Target, a Knr4/Smi1-like domain-containing protein from Lactobacillales: MWLELLEKIERIESGYGEKLNSPINLDKIKSLSKNEINEVKIFIEQEYSRFLTKVNGLDFNGSVLYGLKTDDNCSAEVYDFFEYNNIWHEVEENKPFVFIGENNISWFVHNPSNDEYLELDMPSAEVVEKFNSLDDLLESFLSDAIEYAS

Starting design, an 82-residue minibinder: RRRRERSFEVLREILDIIKEGIEEINTVEELREFEDKVEEILREAAKEGEITPRFARMVIFILRQLVKKAIEKEEEEEKKKR

The site on the target combines helical residues such as Y84, I87, W88 and E90 with strand residues E102 and W107 and loops carrying Y79, V91, M122 and P123. All structures and binding effects here are predicted, and none is measured. Each candidate edits the baseline, the best binder so far.

Problem: The starting design has no reliable pose, so its contacts are unknown. What follows from R2S in a binder loop and Q65M in helix 3?

Solution: By the model, this candidate is less likely to bind, and the baseline stays. Its pose is also uncertain, so contacts cannot explain the result.

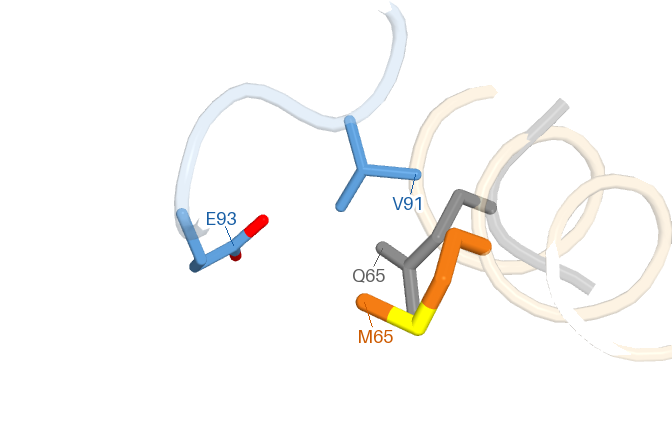
Q65M near target V91 and E93, with the old side chain gray, the new one orange and target residues blue. Throughout, dashed lines are the polar contacts of just the one model drawn; a bond that most other predictions lack is treated as absent in the text.

Problem: With no old contacts to go on, what would you expect of R3Q in the loop, F8Q in helix 1 and Q65L in helix 3?

Solution: The model makes binding less likely, and the edits are dropped. No dependable pose emerges to show why.

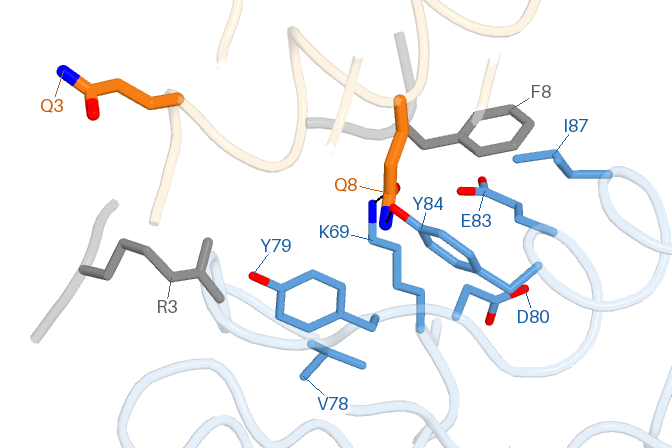
F8Q and R3Q, with target K69, Y79, E83, Y84 and I87.

Problem: F8L in helix 1 and R54L in helix 3 replace a ring and a positive charge, both without known partners. How do two leucines fare?

Solution: This candidate is predicted to be less likely to bind. Its placement remains unresolved, leaving the cause open and the starting design as the baseline.

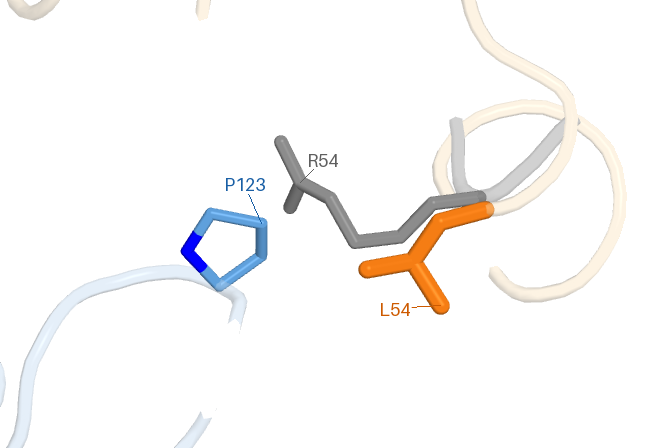
R54L near target P123, with the old binder laid onto the new pose.

Problem: F61V trades a large ring in helix 3, its contacts unknown, for a small branched side chain. What does that do?

Solution: Binding becomes far more likely by the model, and F61V enters the baseline. The binder now has a defined pose, with V61 nestled against target W88, W107, M122 and P123. Valine probably fits among these bulky hydrophobic residues where phenylalanine has too little room.

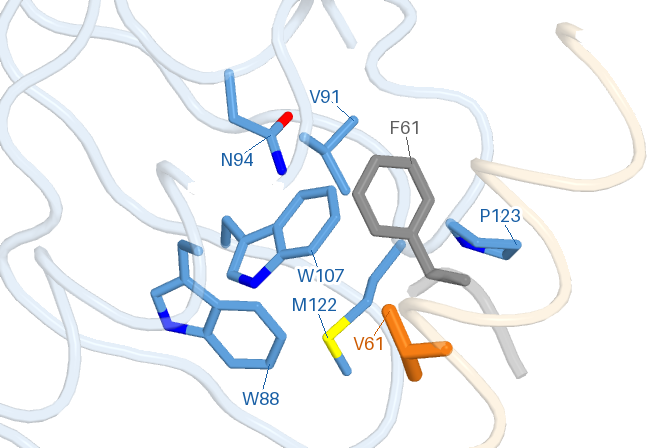
F61V among target W88, V91, N94, W107, M122 and P123.

Problem: Binder R4, in helix 1, grazes target A76, E77 and Y79. Binder R54 rests on target Y79 and Y84, hydrogen-bonds to Y84 and forms a salt bridge with E102. What comes of R4V with R54K?

Solution: The model finds the pair less likely to bind, so neither is kept. V4 only brushes target K69. K54 retains the tyrosine contacts but lacks the salt bridge, and binder Q65 loses its hydrogen bond to the target's P123 backbone. The shorter lysine may not reach all of arginine's partners, though R4V could share the blame.

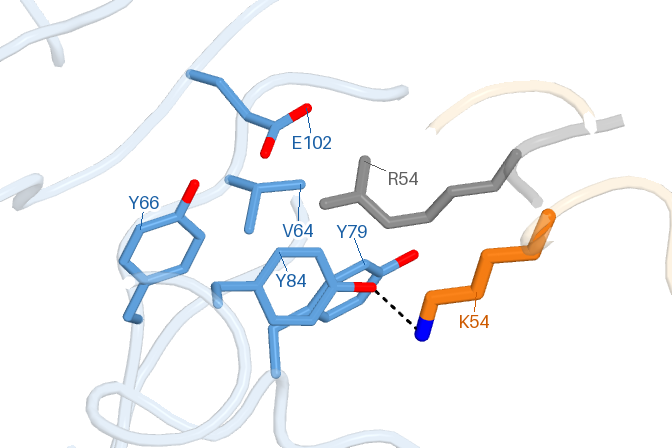
R54K beside target V64, Y66, Y79, Y84 and E102.

Problem: In helix 1, E5 has no steady partner and F8 lies against target E83, Y84 and I87. In helix 3, I62 meets target I87, W88 and V91. How do E5L, F8Y and I62W perform together?

Solution: The candidate is far less likely to bind, by the model, and is discarded. L5 skims target A76, Y8 loses Y84, and W62 keeps I87 but exchanges W88 and V91 for a hydrogen bond to E90. The pose shifts, parting binder R54 from target Y84 and breaking binder K19's hydrogen bond to the E90 backbone. Added bulk may displace the helices, but no edit is isolated.

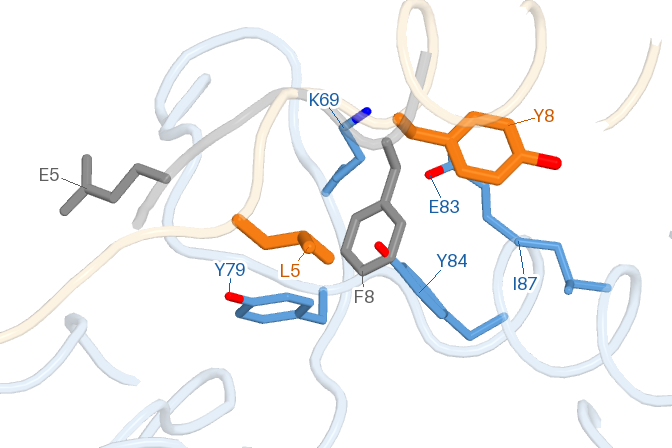
F8Y and E5L near target K69, Y79, E83, Y84 and I87, with the old binder laid onto the new pose.

Problem: R12 in helix 1 lightly touches target N86 and E90, while V61 sits against W88, W107, M122 and P123. What happens with R12K and V61Y?

Solution: Predicted binding is less likely, and the baseline holds. K12 has no lasting contact. Y61 loses target M122, reaches V91 and hydrogen-bonds to N94, but the binder moves, losing the hydrogen bonds from K19 and R54 and a salt bridge from its R57 to target E102. Together with F61V, this suggests that a ring is too large at position 61.

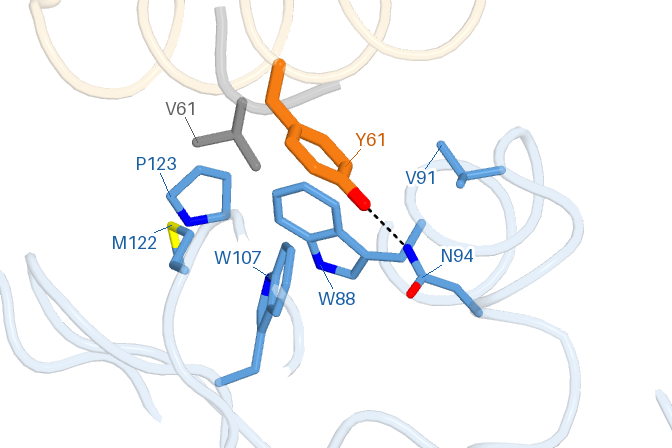
V61Y among target W88, V91, N94, W107, M122 and P123.

Problem: K19 in helix 1 forms a salt bridge with target E90 and hydrogen-bonds to its backbone. What is the effect of K19N alone?

Solution: It leaves the design less likely to bind in the model, so lysine stays. N19 makes no steady contact, presumably because it lacks both the reach and the charge to engage E90.

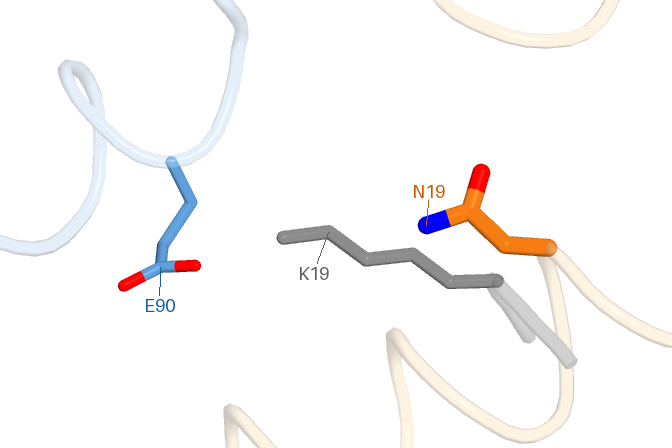
K19N beside target E90.

Problem: Binder R54 links target Y79, Y84 and E102. How does R54Y, which offers a ring and a hydroxyl, compare?

Solution: The model rates it less likely to bind, and it is set aside. Y54 touches all three residues, with a hydrogen bond to E102 replacing the salt bridge, while binder Q65 loses its hold on target P123. A neutral hydrogen bond seems a poor substitute for the charge pair.

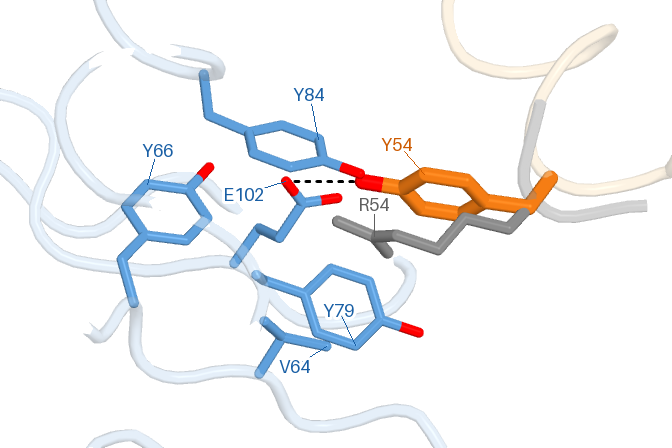
R54Y with target V64, Y66, Y79, Y84 and E102.

Problem: R54F replaces the same arginine, next to target Y79, Y84 and E102, with a wholly nonpolar ring. What results?

Solution: By the model, binding is far less likely, and arginine remains. F54 presses against target V64, Y79, Y84 and E102 without any polar bond. Covering a carboxylate while giving it no partner is probably costly, which would explain why phenylalanine fares worse than tyrosine.

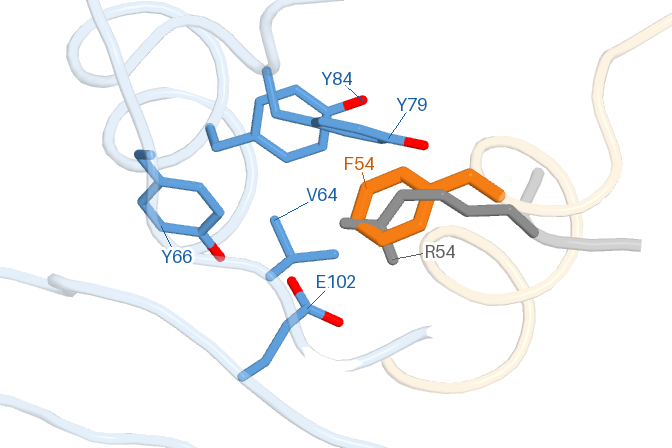
R54F with target V64, Y66, Y79, Y84 and E102.

Problem: Binder R12 just reaches target N86 and E90, and binder I62 contacts I87, W88 and V91. Where do R12H and I62L lead?

Solution: This candidate is more likely to bind, by the model, and both edits join the baseline. H12 settles against target N86, I87 and E90 and hydrogen-bonds to E90. L62 keeps isoleucine's partners, although binder V61 loses contact with target W88. Histidine's closer fit is a plausible cause, but leucine's different branching may also contribute.

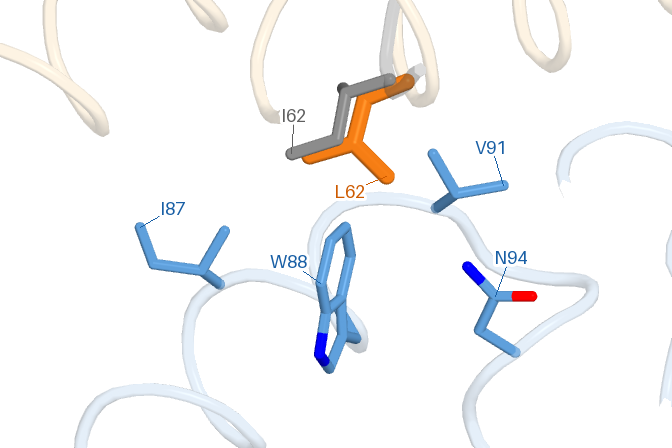
I62L near target I87, W88, V91 and N94.

Problem: L15 in helix 1 rests on target E90, I25 in a binder loop has no stable contact, and the binder's own K69 in helix 3 grazes target E93. What do L15V, I25L and K69A bring?

Solution: Together they make binding more likely in the model, and all three are carried forward. V15 still meets E90, while L25 and A69 have no steady partners. Binder V61 regains target W88, and binder K68 hydrogen-bonds to the S124 backbone, though binder M58 loses target I87 and binder L62 loses target V91. The benefit may be indirect, since contacts at the edited positions do not explain it.

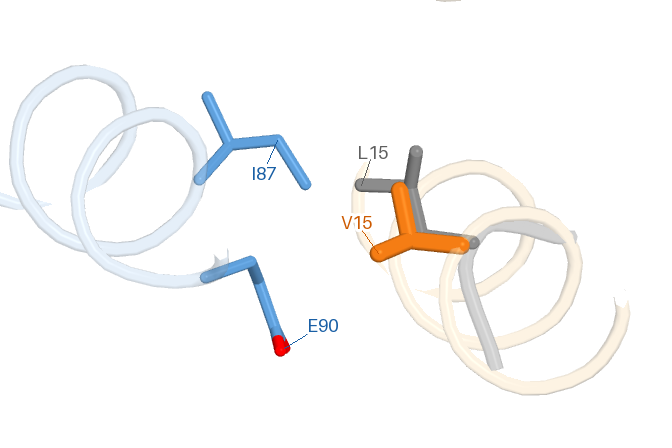
L15V beside target I87 and E90.

Problem: Binder R4 now hydrogen-bonds to the target's A76 backbone and lies against target K69, a like charge. In helix 3, M58 contacts target Y84 and W88, and binder E77 has no regular partner. What about R4Q, M58V and E77R?

Solution: The model finds binding about as likely as before, so the baseline stands. Q4 hydrogen-bonds to target K69, V58 touches I87 and W88, and R77 stays unengaged. Binder R57 gains a hydrogen bond to the backbone of target N103 as K68 loses its bond to S124. These gains and losses may cancel.

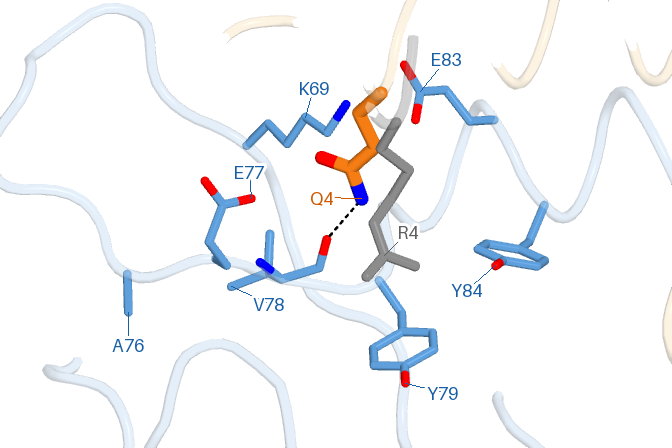
R4Q with target K69, A76, E77, V78, Y79, E83 and Y84.

Problem: Binder F8 covers target E83, Y84 and I87, and binder M58 adjoins Y84 and W88. How do F8M and M58V affect the design?

Solution: Its predicted chance of binding is about the same, and neither edit is adopted. M8 keeps target E83 and I87, and V58 keeps W88, but both lose Y84. These positions apparently tolerate some variation in hydrophobic shape.

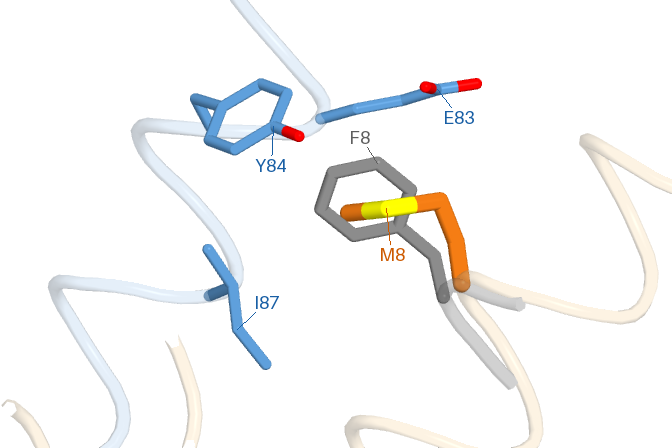
F8M against target E83, Y84 and I87.

Problem: What does R4Q do alone, replacing the arginine that sits by target K69 and bonds to the A76 backbone?

Solution: The candidate is about as likely to bind as the baseline, by the model, and R4 stays. This time Q4 merely brushes target E83. Relief from charge repulsion may offset the lost contacts, or the position may simply contribute little.

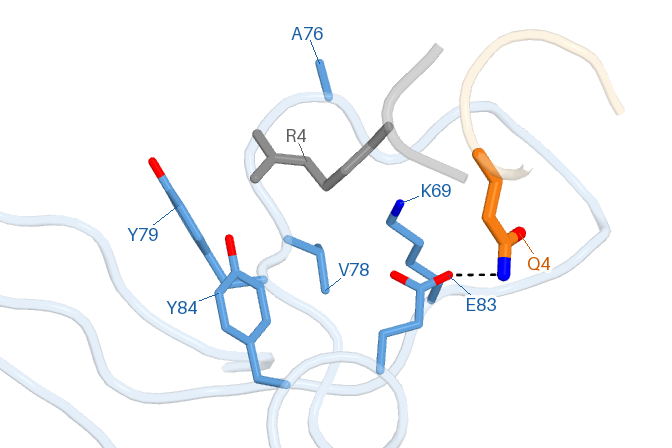
R4Q near target K69, A76, V78, Y79, E83 and Y84.

Problem: Binder R4 meets target K69 and A76, F8 spans target E83, Y84 and I87, and L66 in helix 3 touches target V91. What is the verdict on R4V, F8V and L66F?

Solution: The model judges this combination less likely to bind, and it is dropped. V4 lies along target A76 through Y79, with a hydrogen bond between its backbone and that of A76, and F66 adds contact with E90. However, V8 loses target I87, and binder K19 loses its bond to the E90 backbone. These losses may outweigh the new packing, even though binder D16 no longer sits near the like charge of E90.

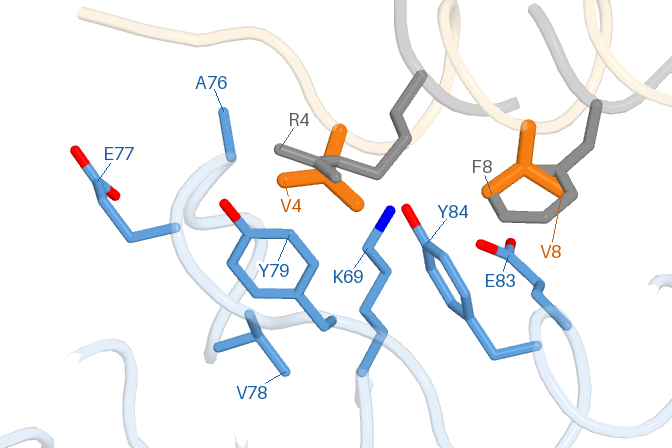
R4V and F8V with target K69, A76, E77, V78, Y79, E83 and Y84.

Problem: Binder L62 rests against target I87 and W88. What happens when L62F puts a ring there?

Solution: The design becomes far less likely to bind, by the model, and leucine is retained. F62 keeps both partners and adds target V91, while binder K68 loses its bond to the S124 backbone. That alone hardly explains so large a drop. The ring may keep helix 3 from seating well, which would also fit the candidate containing I62W.

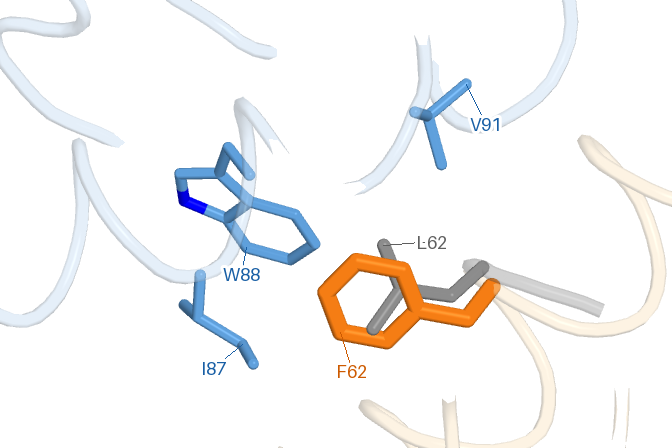
L62F beside target I87, W88 and V91.

The best design overall carries R12H, L15V, I25L, F61V, I62L and K69A. It has a confidently predicted interface and, by the model, is far more likely to bind than the starting design.

Final sequence: RRRRERSFEVLHEIVDIIKEGIEELNTVEELREFEDKVEEILREAAKEGEITPRFARMVIVLLRQLVKAAIEKEEEEEKKKR

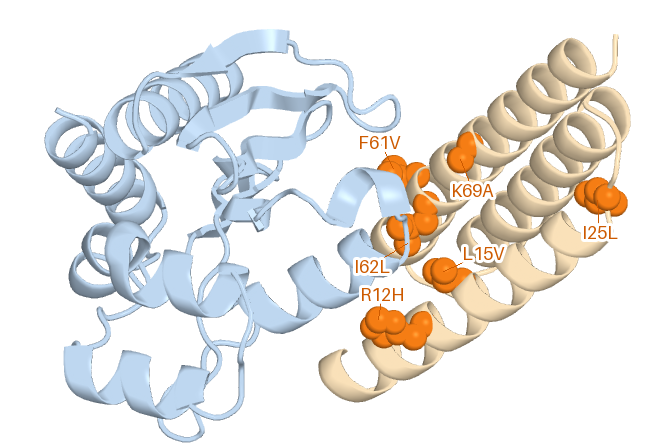
The whole final complex, with the target pale blue, the binder pale orange and side chains that differ from the start as orange spheres.

Against this target, the predictions favor compact aliphatic side chains in the middle of binder helix 3: valine at 61 against target W88, W107, M122 and P123, and leucine or isoleucine at 62 against I87 and W88. Hydrophobic residues at binder positions 8 and 58 extend the packing and appear more forgiving.

Around this core, the predictions favor matched polar partners. Binder R54 lies against target Y79 and Y84 while pairing with E102, and binder K19 pairs with target E90. Binder H12 also engages E90, though its benefit is seen only alongside I62L. In the final model, binder Q65 and K68 add hydrogen bonds to target N94 and the S124 backbone, respectively.

The predictions disfavor aromatic rings at binder positions 54, 61 and 62, and the loss of the salt bridges at 19 and 54. A larger side chain can touch more of this target and still make predicted binding less likely.